The target is the EKC/KEOPS complex subunit CGI121 from Mortierellaceae.

Target sequence: MESYPLEAVPGTGEVHMACFTSVKNAPELKERLQAQDKTLTFAMVESNLIMDVFQLLTAATKAAKDHEAGKLSTQSLSSEIIYNLSPTRNIAESLKRFGINEDTTSLIAVKIGGNPDEVLEDMSKTVDGILISFSKLDQEKDMVRLRQYYKIDPKVTEHKDILNWIIGAMAMKNIQ

Starting minibinder: MKEEKRKRRLELLRRAEEFYLQEFYDFLEFFKKENGLSEDQLKKLAKELREIVKIYINYVIRKFEKEIEKEE

Computed backbone of the complex, before any changes:
Amino acid sequence: MESYPLEAVPGTGEVHMACFTSVKNAPELKERLQAQDKTLTFAMVESNLIMDVFQLLTAATKAAKDHEAGKLSTQSLSSEIIYNLSPTRNIAESLKRFGINEDTTSLIAVKIGGNPDEVLEDMSKTVDGILISFSKLDQEKDMVRLRQYYKIDPKVTEHKDILNWIIGAMAMKNIQ
Amino acid sequence: MKEEKRKRRLELLRRAEEFYLQEFYDFLEFFKKENGLSEDQLKKLAKELREIVKIYINYVIRKFEKEIEKEE
């Protein structure tokens, strides 16, 4: 698990991120999300749509800022993080595209705040999968969906340039 | 020790900021062209991206600090 201080939002603490592979209980997790299970206190993101931790840091920072200001667009910090990954303002579409589904076998769990050890314990109890380091998250990305969802220009081919385009697309949502 | 750590952090911030500003500048021109942004839209986007640059700078510093700790 990796943790990063949210320096742009003083007093919020750290964002915690854990990668899980070989996830076996995605249908149960999806059912709990649909039932608005309050014991799910962290976001679960499709890992094959995340090119870099920086996407998650950007989304989490905005969610924390909006939560502090009482300006969440969605019902929770968890859903807000997922919404902020999306370049569009359609909440239901954003959660469907960037959240987990019944077929998900690899996911990133994201939580703002809390004690790192307690956060990891909760994530590990909840997600039936194998915890891996981010350096081993070199699994194949869904480049077809990434290019479709972020409308990535065909001339953008390098990893760094793709990431910059994704960040730009996320930011454009905020300027309307 | 506290003062030395602060000076090192400030130097790392300067290096990360300078590097990212060059790439950021090139990216904004390309992004403006490919998305057909007006000058007003570019100003708004640049303002939004300045906040994101601060996040990036801290992220890069964090990664650099981890590399030093790993090498001892």

All structures and changes in binding described here come from computation, and none has been measured in the lab.

Once L49F+R62T is in the binder, predicted affinity is higher. On the second helix, F49 reaches the target's I167 and G168, where leucine met A171. Glycine has no side chain, so it plausibly leaves room for a ring. T62 settles against the target's Y4 and P5, whereas arginine only grazed P5, and the binder's N58 and K66 gain hydrogen bonds to that strand's backbone. Either mutation could be responsible, and both enter the parent sequence.

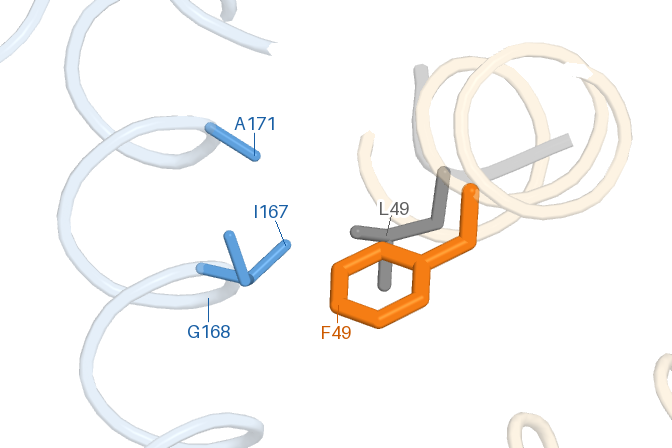
L49F beside the target's I167, G168 and A171, with the old side chain gray, the new one orange and target residues blue. Throughout, dashed lines are the polar contacts of just the one model drawn; the description keeps to bonds found in a majority of the models.

F27I+K63H leaves the modelled hold on the target far looser than that of the parent sequence. On the first helix, I27 keeps the target's N164 but loses W165, as do the binder's E34 and N35. H63 only brushes the target's Y4, which lysine lay against. Isoleucine's branch near the backbone may fit poorly, or histidine may be too short. Neither is kept.

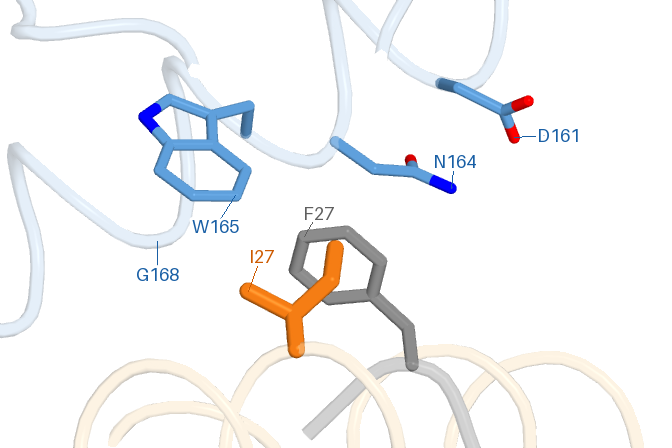
F27I with the target's D161, N164, W165 and G168.

The binder with E17R+F27L is predicted to outbind the parent sequence. Position 17 makes no lasting contact as either residue. L27 also keeps the target's N164 and gives up W165, so that loss alone cannot explain the previous step. Nearby, the binder's Y20 gains the target's F54, and its E23 gains a hydrogen bond to N164. Leucine may let the helix seat differently, though E17R could contribute. Both carry forward.

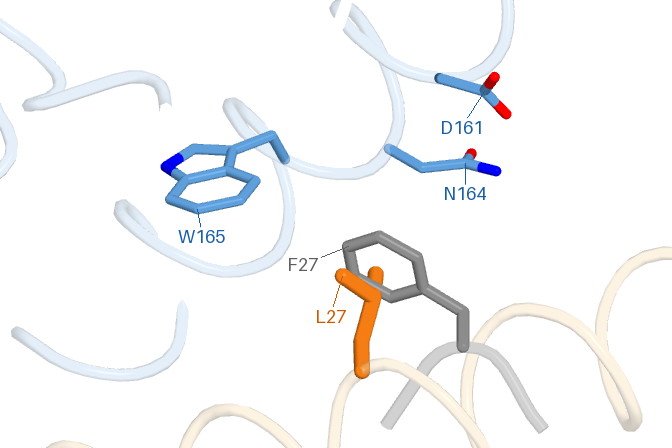
F27L with the target's D161, N164 and W165.

Predicted binding after L27Y+L37W is far worse than that of the parent sequence. The complex cannot be placed reliably, so the new contacts are unknown. L27 lay against the target's N164, and the loop residue L37 against M172 and I175. Both replacements are bulkier and may crowd the interface, although position 27 originally held a ring. The leucines stay.

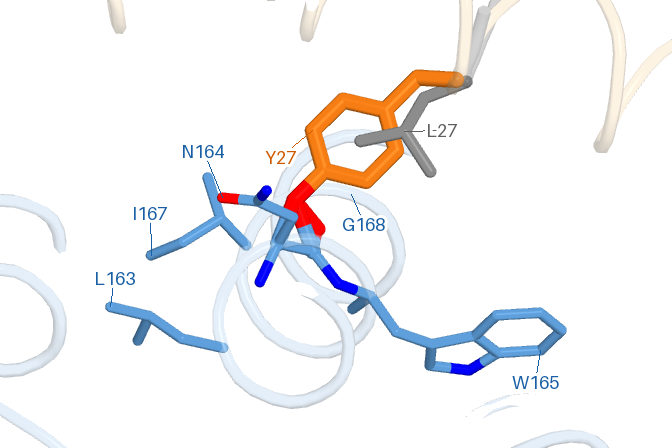
L27Y with the target's L163, N164, W165, I167 and G168.

With F19S+N35T, the binder is expected to bind more loosely. F19 rested against the target's K160, which the small serine does not reach, while T35 preserves asparagine's contact with M172. Losing the ring is a plausible cause, but threonine is also less comfortable in a helix. The pair is dropped.

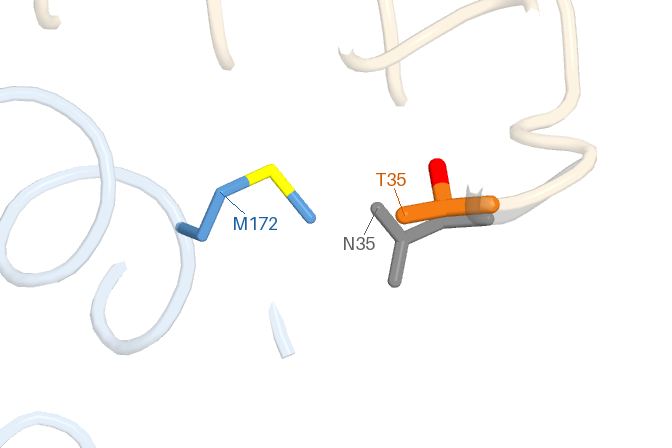
N35T next to the target's M172.

The next step, F24Q+K63Q, hurts predicted binding. Q24 loses phenylalanine's contact with the target's I167 and finds no replacement. Q63 stays against the target's Y4 and adds a hydrogen bond to it, while the binder's L37 loses I175. A polar residue may suit position 24 poorly, or the charge at 63 may matter. The parent sequence is unchanged.

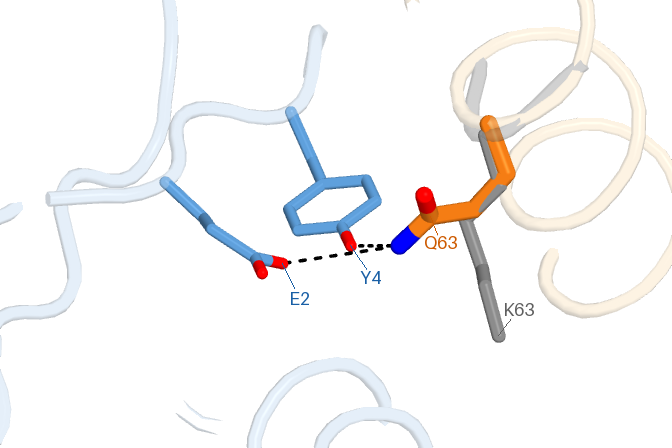
K63Q near the target's E2 and Y4.

Once K5D+F24L is in the sequence, computed affinity rises. Position 5 stays clear of the target. L24 gives up the target's I167, as glutamine did, and only skims N164, but the binder's L27 now reaches W165. The I167 contact thus looks dispensable, and a smaller hydrophobic residue may help its neighbor settle. An effect of K5D cannot be excluded, and both join the parent sequence.

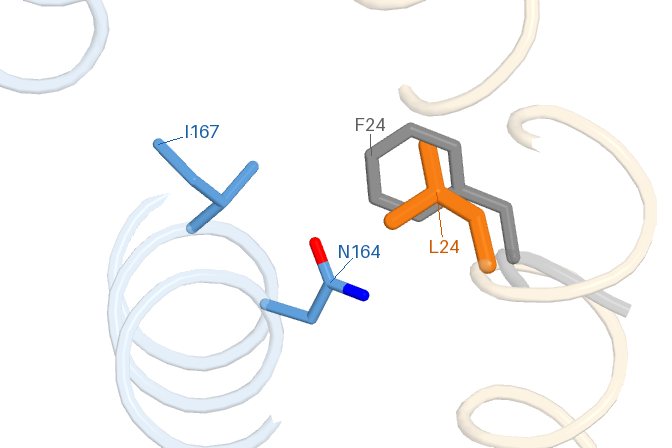
F24L with the target's N164 and I167.

F49H+N58M leaves the predicted grip far looser. F49 covered the target's G168 and A171, whereas the more polar histidine makes no lasting contact. M58 still touches the target's E7 but cannot supply asparagine's hydrogen bond to the P5 backbone. Either loss could account for the drop, and both mutations are discarded.

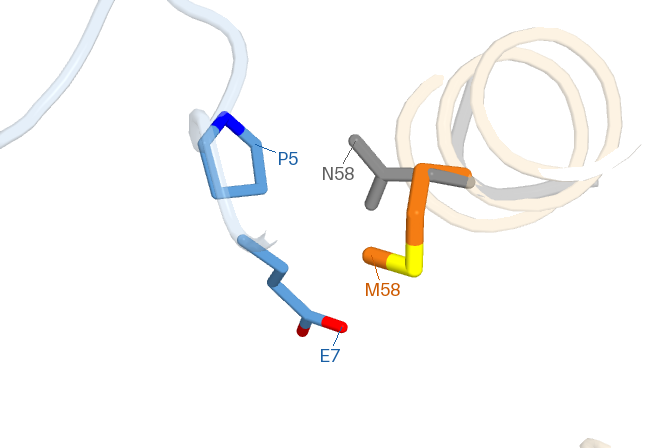
N58M beside the target's P5 and E7.

The binder with F31L+E48L underperforms the parent sequence in the prediction. F31 spanned the target's W165, G168 and M172, and leucine retains only M172. L48 remains against the target's N174 but lacks glutamate's hydrogen bond to it. The binder's L27 also loses W165. Leucine seems too small for one site and too nonpolar for the other, though the effects are not separated. Neither is adopted.

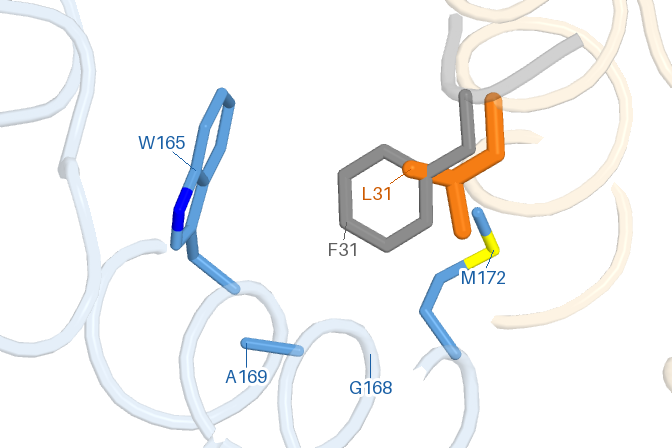
F31L with the target's W165, G168, A169 and M172.

Modelled binding after E23R+Y56V falls far below that of the parent sequence. No dependable arrangement of the complex emerges. E23 formed a salt bridge with the target's K160 and a hydrogen bond to N164, and Y56 leaned on F54. Arginine would put a positive charge beside the lysine, and valine would offer F54 much less surface. The pair is set aside.

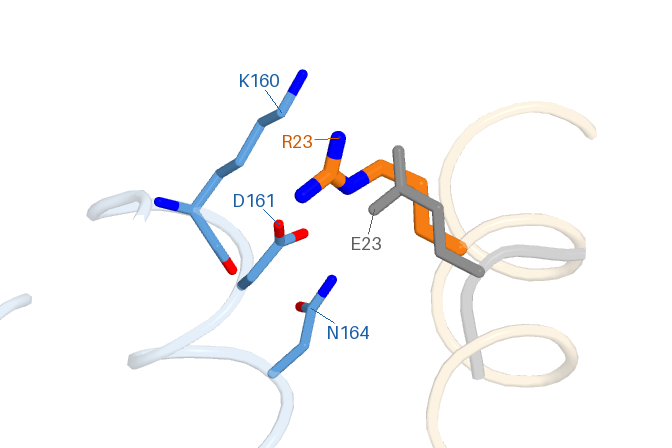
E23R near the target's K160, D161 and N164.

As for E23L+L45V, the binder is predicted to bind much more loosely. L23 touches the target's N164 but forms neither the hydrogen bond nor the K160 salt bridge. V45 keeps the target's I175 and loses A171 and M172. Both replacements of E23 accompany large drops, which suggests the acid matters, but each comes with another plausible culprit. E23 and L45 remain.

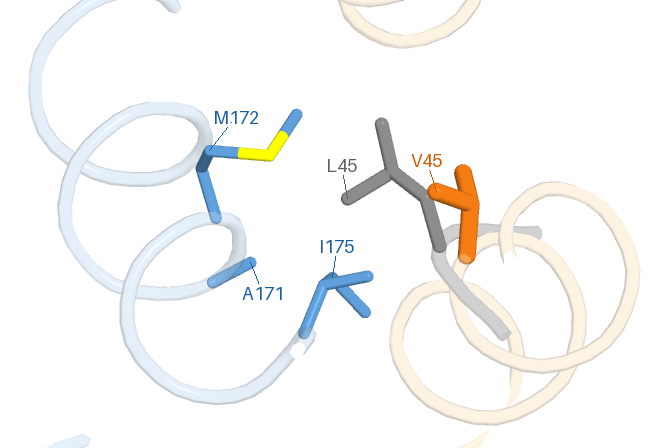
L45V with the target's A171, M172 and I175.

The following step, Y20K+E65D, helps predicted binding. K20 gives up tyrosine's contact with the target's F54 but still hydrogen-bonds to N164. Position 65 has no stable contact before or after, and the binder's T62 regains the target's P5. These contacts do not clearly explain the gain, although they suggest the ring at 20 is unnecessary. Both mutations enter the parent sequence.

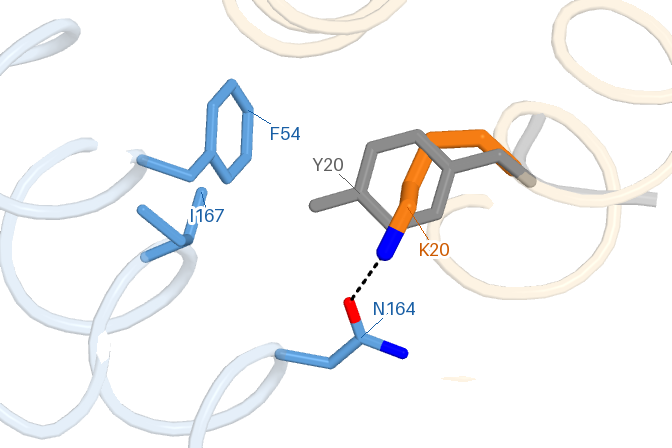
Y20K with the target's F54, N164 and I167.

Once Q22K+S38T is in place, predicted affinity is about the same. Neither position 22 on the first helix nor 38 in the loop engages the target, before or after, which fits the lack of effect. The mutations are not retained.

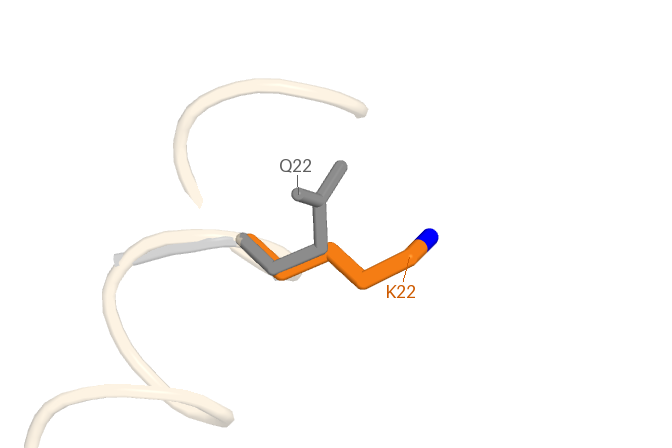
Q22K, with no target residue close enough to be drawn.

K44V+L45Y leaves the computed hold much weaker. V44 only grazes the target's I175, which lysine's longer chain lay along. Y45 keeps M172 and I175 and hydrogen-bonds to the G168 backbone, but loses A171, and the binder's L37 slips off M172. Valine and tyrosine at 45 both lose A171, hinting that leucine is the better fit, though neither is tested alone. The parent sequence stands.

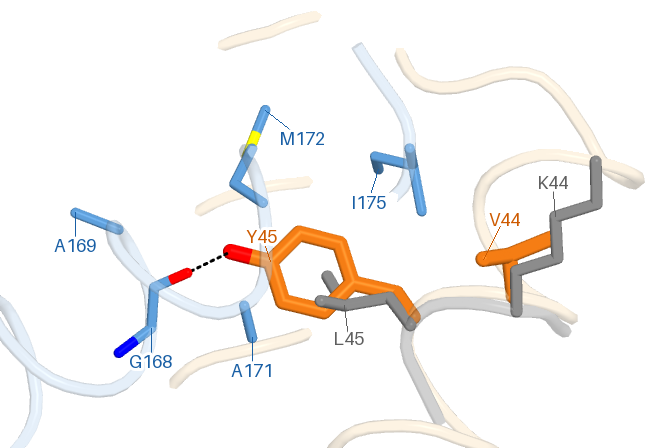
L45Y+K44V with the target's G168, A169, A171, M172 and I175.

The binder with I52K+T62N is predicted to fall far short of the parent sequence. Its position on the target becomes uncertain. I52 sat against the target's F54 and I167, a nonpolar patch where burying lysine's charge would probably be costly. Asparagine may also disturb the fit T62 had with the target's Y4 and P5. Neither is kept.

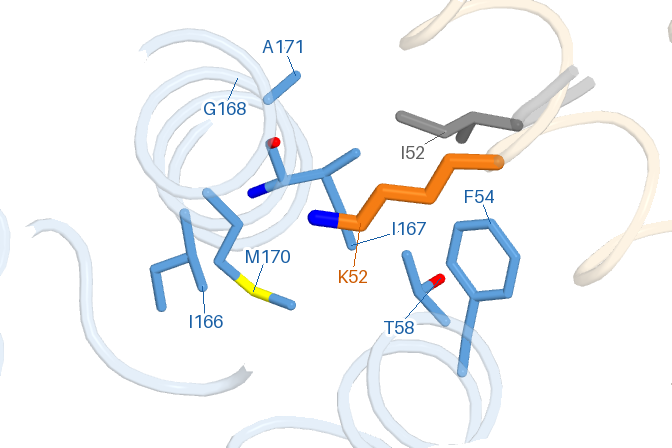
I52K laid onto the earlier design's pose, with the target's F54, T58, I166, I167, G168, M170 and A171.

Expected binding after K43S+I55V is roughly on par with that of the parent sequence. Position 43 does not engage the target either way. V55 preserves isoleucine's contacts with the target's F54, L57 and T61, and the binder's I52 picks up T58. A slightly smaller branched side chain seems sufficient, but the pair is not carried forward.

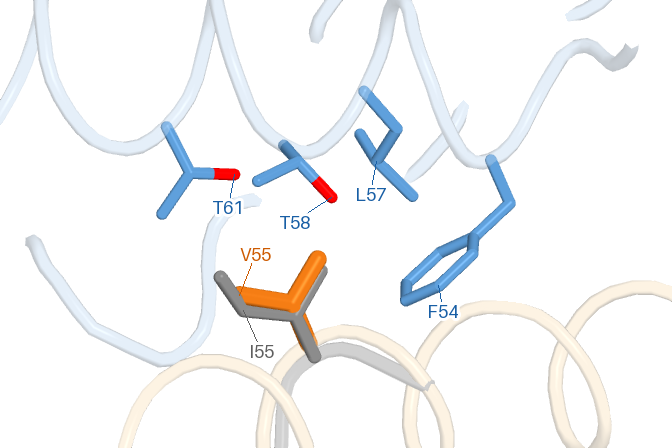
I55V with the target's F54, L57, T58 and T61.

With F30Y+F31Q, the binder is predicted to bind more loosely. Y30 stays on the target's W165 and adds a hydrogen bond to D153. Q31 loses G168 and M172 and only brushes W165. As with leucine earlier, removing the ring at 31 goes with lost coverage, making it the likelier cause, although F30Y is not tested separately. Both are dropped.

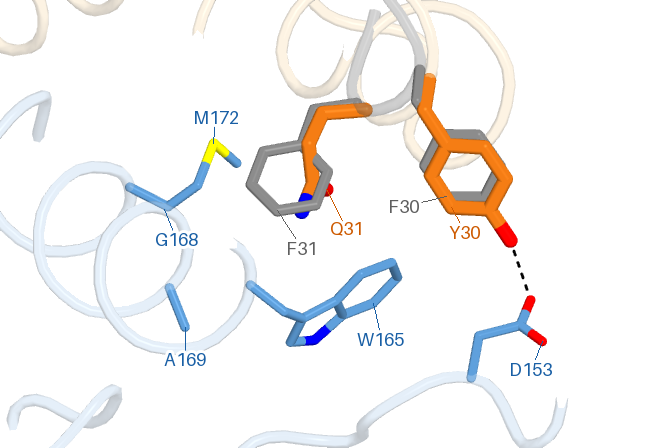
F31Q+F30Y with the target's D153, W165, G168, A169 and M172.

The best design carries K5D+E17R+Y20K+F24L+F27L+L49F+R62T+E65D. It is predicted to bind far better than the start, with a confidently modelled interface.

Final sequence: MKEEDRKRRLELLRRAREFKLQELYDLLEFFKKENGLSEDQLKKLAKEFREIVKIYINYVITKFDKEIEKEE

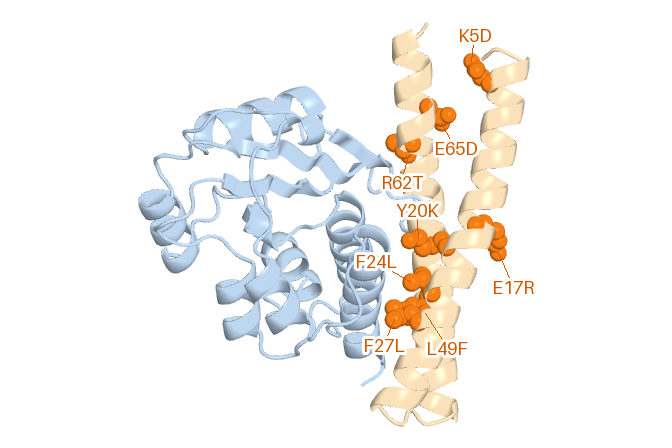
The final complex, with the target pale blue, the binder pale orange and side chains that differ from the start as orange spheres.

Every mutation comes paired with another, so preferences at single positions are inferences. The predictions favor hydrophobic cover along the target helix from W165 to I175: binder rings at 30, 31 and 49, and leucines at 24, 27, 37 and 45. Around the target's F54 and L57, they favor the binder's I52, Y56 and Y59, with isoleucine or valine at 55.

At the polar edges, the favored binder has E23 pairing with the target's K160, K20 and E23 hydrogen-bonding to N164, and E48 to N174. Along the target's N-terminal strand, it has N58 and K66 bonding to the backbone, a compact T62 against Y4 and P5, and K63 beside Y4.

The predictions argue against binder variants that remove the acid at 23, shrink the ring at 31, put polar or charged residues at 24, 49 or 52, resize L45, or add bulk at 27 and 37. An extra hydrogen bond is not enough to favor a design, since those from Q63, Y45 and Y30 all appear in variants predicted to bind more weakly.